# A two-helix minibinder against TnpV

The binder covered a surface of the bacterial TnpV protein with two parts: a helical stretch mixing hydrophobic and polar side chains, and a largely nonpolar patch of strands and loops. All structures and changes in binding described here came from computation, not measurement.

Target sequence: MTNTIFEQTGGTYSQVGDYMLPDLSLSAEEKKANIGVWSLRHERYLKQNHKVLYYNLLTSGKLNSYLADIEIQAQHLFTRLVKDLAEKENVKEKFKADNQMLWVQKMNNIRNQATEIINAELIYTI

Starting binder sequence: SERRRRLNQLIATLNTMLVILEVAVKEEVAAAGSGMTRATIRRNYRDSKGYIERIIAAARRALQ

Backbone model:
Amino acid sequence: MTNTIFEQTGGTYSQVGDYMLPDLSLSAEEKKANIGVWSLRHERYLKQNHKVLYYNLLTSGKLNSYLADIEIQAQHLFTRLVKDLAEKENVKEKFKADNQMLWVQKMNNIRNQATEIINAELIYTI
Amino acid sequence: SERRRRLNQLIATLNTMLVILEVAVKEEVAAAGSGMTRATIRRNYRDSKGYIERIIAAARRALQ
């Protein structure tokens, strides 16, 4: 009696006659704890551009864990990229104190650059 | 009954998934850049299709 990966990842079944059938509902309200903006963007990309992979992950019960991994990777990469880009462009705390509006503008540009890198390397790819 | 309605809805959804998958596998194989990628796409398709078809068969038996 071995649980499927679907059951191990929190998938549910409904009794139908003599059979247990999986619940394949895909509701936004059913998000797992580590699902966020990055993972939802990647999910949309998979649904549109890699349907066979998407449905394989869904039917094997691995979709939510896969998307959670993407979210965690994206968040870690974002933090590292913003730090590295700010250091490269010499955007320091002293600069913030001297001209707060310019600092905000530079940090927003840095965050946009980090987002573009993550989209290209992690989100809009497999 | 609600049980019968749920079973019919499940079968309809799964048949729609099979149609979507059949079109998708042809498109994704045609766009793939390597034989390894094509083989992976075909394997994932066969696995998903087989799983979905078994669920449909079980649901139809439950409706009898």

On the binder's first helix, Leu10 met target Leu21, while Met17 and Leu21 lay against target Tyr55, and Glu28 hydrogen-bonded to the backbone of target Lys51 and Val52. The second helix ran past target Val52, Asn56, Thr59 and Pro22. Each variant was compared with the baseline, the best design up to that point, and all replacements were in the binder.

## Asparagine in place of Tyr45

The prediction for asparagine in place of Tyr45 was sharply reduced binding. The tyrosine, on the second helix, had only grazed target Val52, yet the variant had no reliable docking position. So light a contact did not explain the loss; the ring may have supported the binder's own fold.

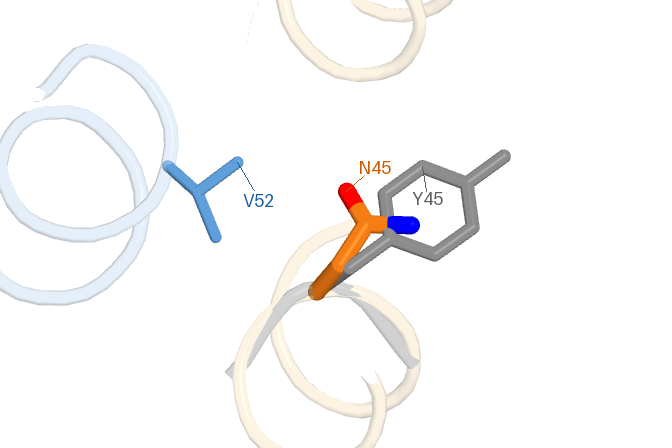
Asparagine (orange) in place of Tyr45 (gray), overlaid on the baseline pose, with target Val52 in blue. The close-ups each come from a single predicted structure, whose polar contacts are dashed; some don't hold up in repeat predictions, and the text doesn't count them.

## Phenylalanine in place of Leu21

What phenylalanine in place of binder Leu21 did to modelled binding was weaken it greatly. The leucine had nestled against target Val52 and Tyr55, and the variant could not be placed with confidence. Both side chains are hydrophobic, so the larger, rigid ring probably did not fit.

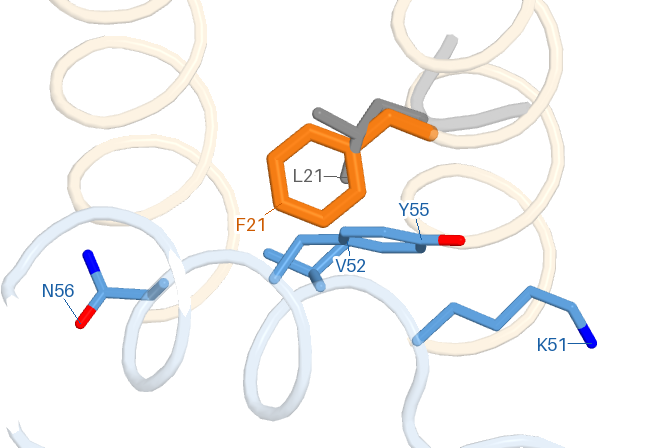
Phenylalanine in place of binder Leu21, overlaid near target Lys51, Val52, Tyr55 and Asn56.

## Glycine, isoleucine and valine in place of Leu10, Tyr45 and Ala58

The binder bearing these replacements fell far below the baseline in the prediction. Leu10 had rested on target Leu21, Tyr45 had brushed target Val52, and Ala58 had lacked a steady partner. No dependable complex emerged. Glycine removes packing and loosens helices, but losing Tyr45 could have been enough.

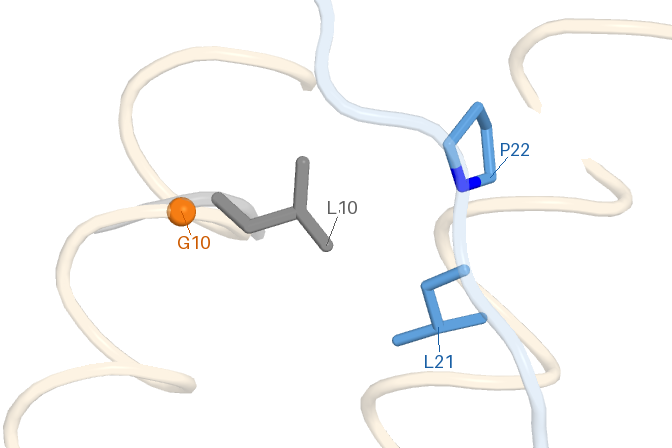
Glycine in place of Leu10, overlaid near target Leu21 and Pro22.

## Alanine in place of Ser48

For alanine in place of Ser48, the predicted verdict was enhanced binding. On the second helix, serine's hydrogen bond to the backbone of target Asn56 gave way to light contacts with target Tyr55, Asn56 and Thr59. Alanine favors helices and is easier to bury than a hydroxyl, which may have outweighed the lost bond. This variant became the baseline.

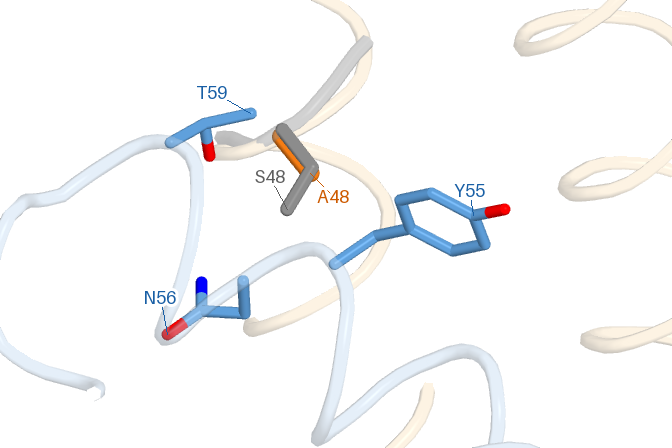
Alanine in place of Ser48, with target Tyr55, Asn56 and Thr59.

## Isoleucine in place of Met17

Isoleucine in place of Met17 left computed binding about as it was. Methionine had reached both Leu24 and Tyr55 of the target, whereas the shorter, branched isoleucine kept only Tyr55. The longer reach appeared dispensable, but the replacement was not kept.

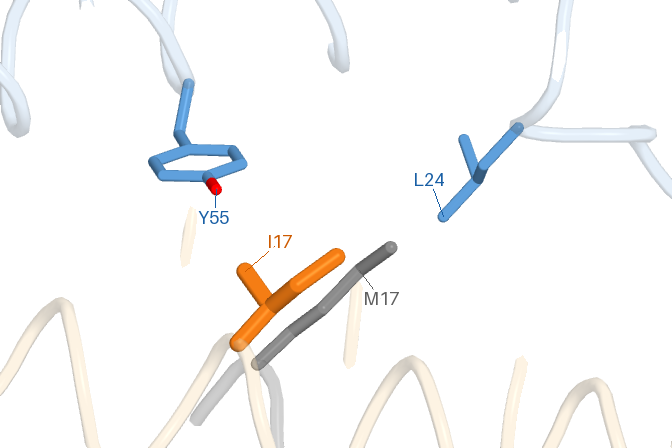
Isoleucine in place of Met17, with target Leu24 and Tyr55.

## Valine in place of both Ile41 and Tyr51

The binder bearing both valines on its second helix was predicted to perform like the baseline. Val41 preserved isoleucine's contact with target Val52, while Val51 held target Thr59 but gave up target Pro22. Smaller hydrophobic groups seemed adequate, and the baseline stood.

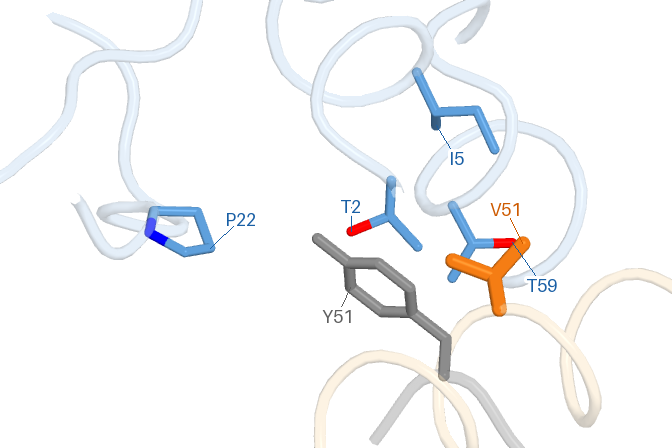
Valine in place of Tyr51, with target Thr2, Ile5, Pro22 and Thr59.

## Isoleucine and leucine in place of Met17 and Ile55

The prediction for this pair was essentially unchanged binding. Position 17 again lost target Leu24, while Leu55 retained target Pro22 and added target Leu21. Binder Ala48 also settled against target Asn56. Gains and losses may have cancelled, and the pair was set aside.

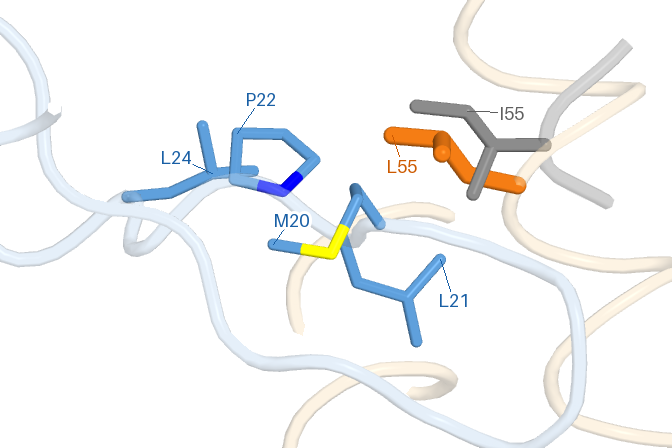
Leucine in place of Ile55, with target Met20, Leu21, Pro22 and Leu24.

## Aspartate and arginine in place of Asn44 and Ala62

These replacements left expected binding much the same. Asp44 still lay against target Asn56 and hydrogen-bonded to it through the binder's backbone, a bond that needs no particular side chain. Arg62 lost alanine's contact with target Tyr19, and the binder shifted. Neither was carried forward.

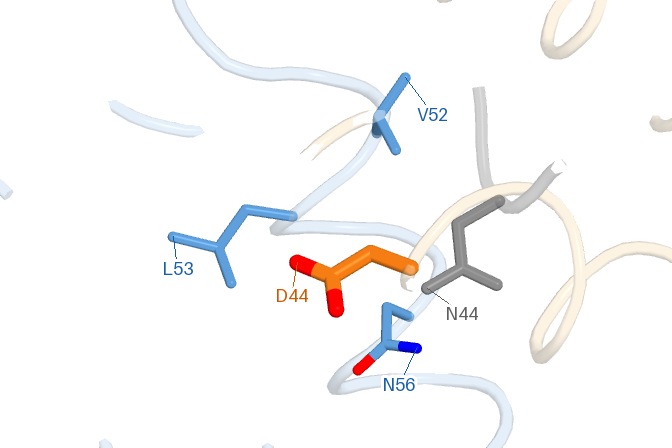
Aspartate in place of Asn44, with target Val52, Leu53 and Asn56.

## Threonine and leucine in place of Ile52 and Ile55

The binder bearing this pair outperformed the baseline in the prediction. The smaller, more polar Thr52 only skimmed target Thr59, where isoleucine had packed, and Leu55 stayed on target Pro22.

The binder also moved. Its Ile20 traded target Lys51 for Tyr55, its Ala48 and Tyr51 gained packing against target Asn56 and Ser60 respectively, and its Leu21 and Val25 left target Val52. Less bulk at position 52 may have allowed better seating, although neither replacement was tested alone. Both entered the baseline.

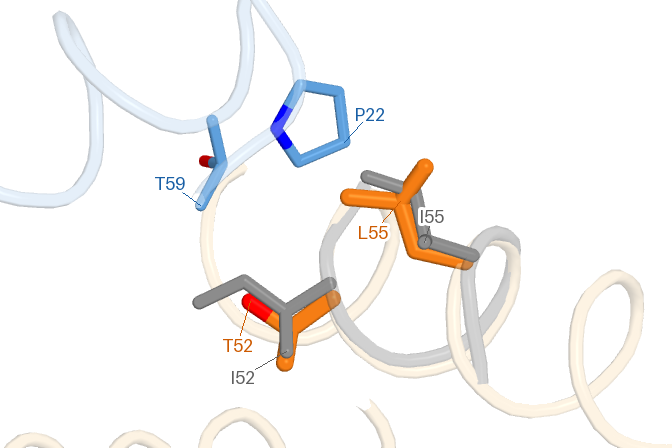
Leucine in place of Ile55 and threonine in place of Ile52, with the earlier binder overlaid, near target Pro22 and Thr59.

## Tyrosine, isoleucine and aspartate in place of Leu7, Thr16 and Glu28

The computed verdict on these first-helix replacements was greatly reduced binding. Leu7 and Thr16 had made no lasting target contact, but Glu28 had lain against target His50 and Val52 while bonding to the backbone of target Lys51 and Val52. The variant found no convincing pose. Aspartate, one carbon shorter, may have fallen short of that backbone, though the other replacements could have contributed.

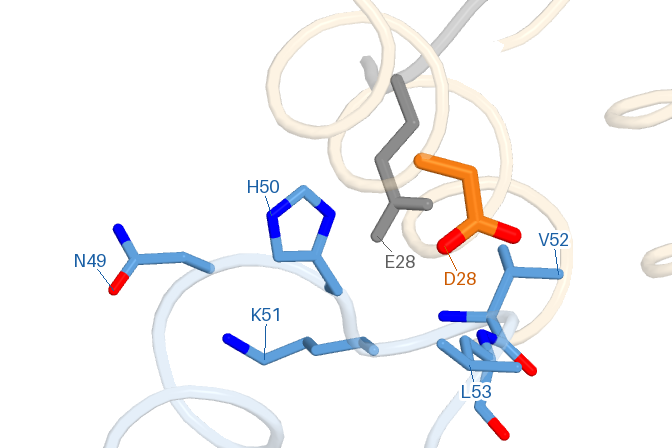
Aspartate in place of Glu28, overlaid near target His50, Lys51 and Val52.

## Methionine, valine and isoleucine in place of Glu2, Thr13 and Met17

What these three replacements did to predicted binding was strengthen it. The binder shifted again, and Ile17 touched target Tyr55 and Thr59, where methionine had by then reached only Tyr55. Position 2 remained off the interface, and Val13 lost threonine's faint contacts with target Met20 and Leu21.

Isoleucine at position 17 had been neutral earlier, so any benefit from it presumably depended on the altered seating or its companions. All three were carried forward.

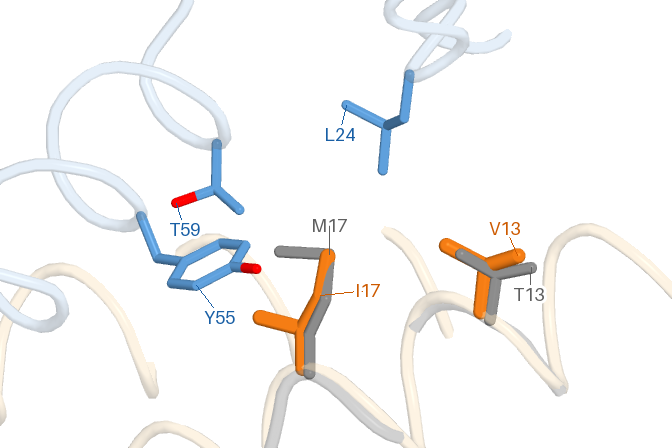
Isoleucine in place of Met17 and valine in place of Thr13, with the earlier binder overlaid, near target Leu24, Tyr55 and Thr59.

## Serine, methionine and phenylalanine in place of Arg3, Ile17 and Ile41

The binder bearing this set was predicted to underperform the baseline badly. Arg3 had touched target Gly17, Ile17 had spanned target Tyr55 and Thr59, and Ile41 had covered target Val52. No trustworthy pose remained. Since earlier baselines had accommodated Met17, crowding by Phe41 was a plausible but unproven cause.

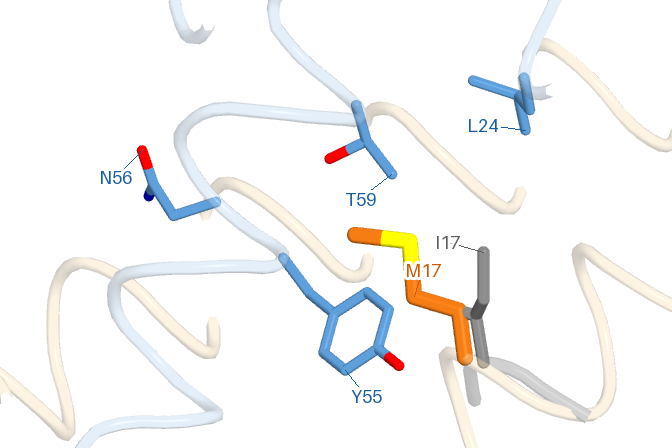
Methionine in place of Ile17, overlaid near target Leu24, Tyr55, Asn56 and Thr59.

## Methionine in place of Leu7, asparagine in place of Tyr45 and Thr52

The prediction for this variant was much weaker binding. Leu7 had come to rest on target Val16, while Tyr45 and Thr52 lightly touched target Val52 and Thr59 respectively. Docking became uncertain, as it had with Asn45 alone, so little could be inferred about the other two replacements.

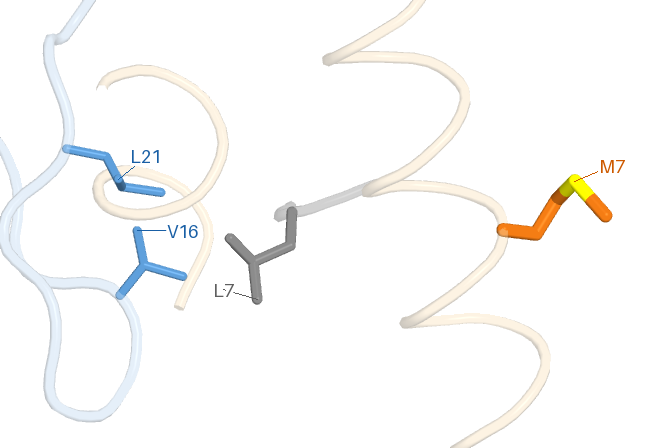
Methionine in place of Leu7, overlaid near target Val16 and Leu21.

## Tyrosine, glutamate and tryptophan in place of Ile17, Tyr45 and Ala62

Together these replacements weakened modelled binding severely, leaving no credible complex. Large rings may have crowded target Tyr55 and Thr59, where Ile17 had sat, and target Tyr19, where Ala62 had sat. Exchanging Tyr45 for a charge beside the target's nonpolar Val52 was another possible cause.

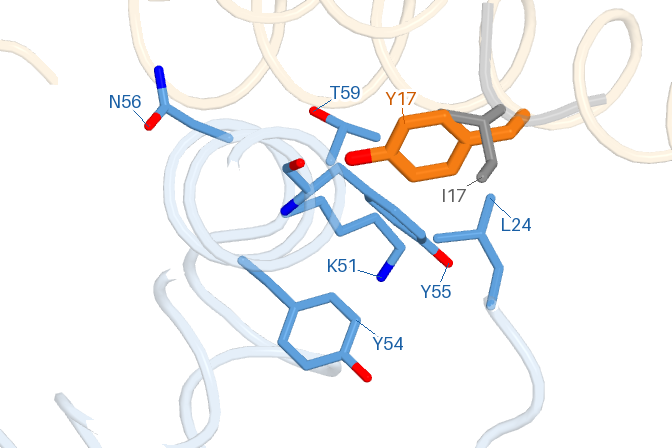
Tyrosine in place of Ile17, overlaid near target Leu24, Tyr55, Thr59 and their neighbors.

## Methionine, tyrosine and isoleucine in place of Leu7, Ile20 and Ala58

The binder bearing these replacements trailed the baseline by a wide predicted margin. In a shifted pose, Tyr20 still met target Tyr55, but Met7 lost target Val16 and Ile58 lost alanine's slight contacts with target Tyr19 and Leu21. Added bulk may have eased the binder off the strands, though no single replacement could be blamed.

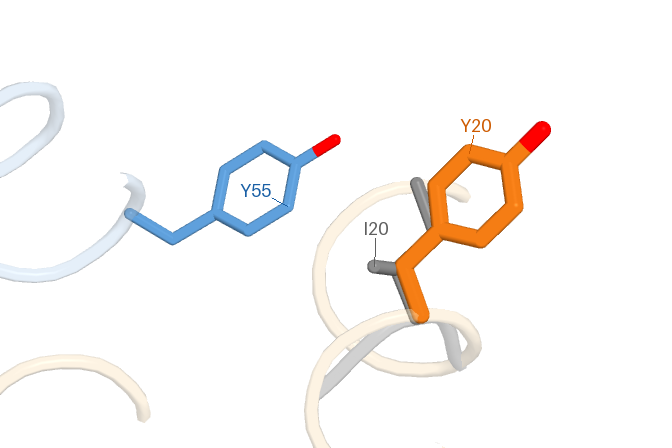
Tyrosine in place of Ile20, with the earlier binder overlaid, beside target Tyr55.

## Asparagine in place of Tyr51

For asparagine in place of Tyr51, the prediction was little change in binding. Asn51 kept target Thr59 but lost target Ser60. Binder Leu21 regained target Val52, and binder Asn44 bonded to target Asn56 through its side chain instead of its backbone. The ring again seemed dispensable, and the baseline was retained.

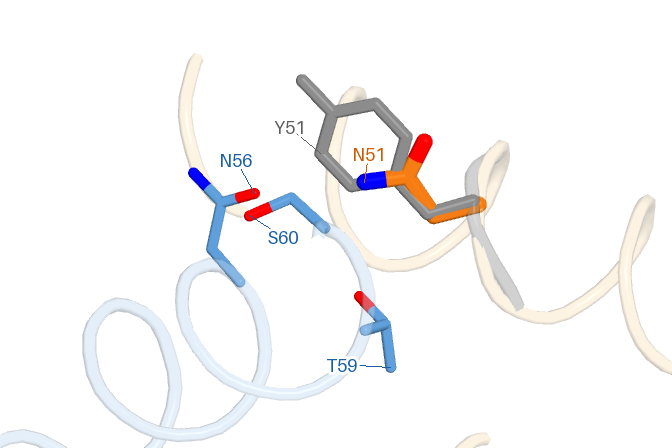
Asparagine in place of Tyr51, with the earlier binder overlaid, near target Asn56, Thr59 and Ser60.

## The resulting design

The best design carried Met2, Val13, Ile17, Ala48, Thr52 and Leu55. It had a confidently modelled interface and was predicted to bind far better than the start.

Final binder sequence: SMRRRRLNQLIAVLNTILVILEVAVKEEVAAAGSGMTRATIRRNYRDAKGYTERLIAAARRALQ

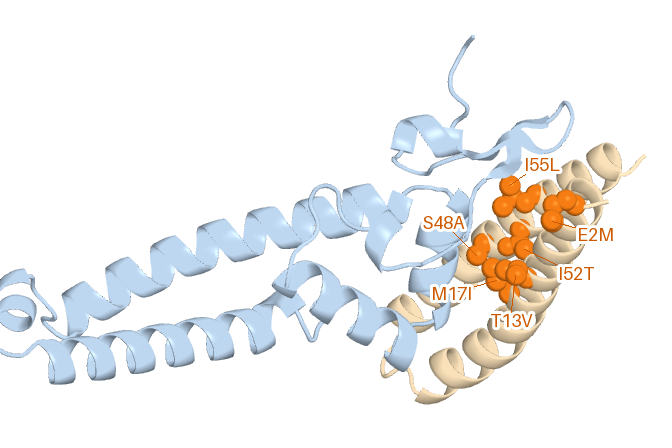
The whole final complex, with the target pale blue, the binder pale orange and side chains that differ from the start as orange spheres.

## What TnpV wanted from a binder

The predictions favored aliphatic side chains at binder positions 17, 20 and 21 around target Tyr55, isoleucine or valine at 41 against target Val52, and glutamate at 28 reaching the backbone of target Lys51 and Val52. They preferred alanine to serine at 48, beside target Asn56, and favored Thr52 paired with Leu55. Over the strands and loops, binder Leu7, Leu10 and Leu55 covered target Val16, Leu24 and Pro22 respectively, while binder Arg61 and Ala62 met target Tyr19. Binder positions 44, 51 and 62 tolerated the changes tried in otherwise neutral variants.

The clearest things to avoid were phenylalanine at binder position 21 and the loss of Tyr45, since every variant lacking that tyrosine fared far worse in the predictions despite its slight contact. Aromatic rings at 17, 20 or 41, glycine at 10 and aspartate at 28 were also suspect, though each was seen only alongside other replacements.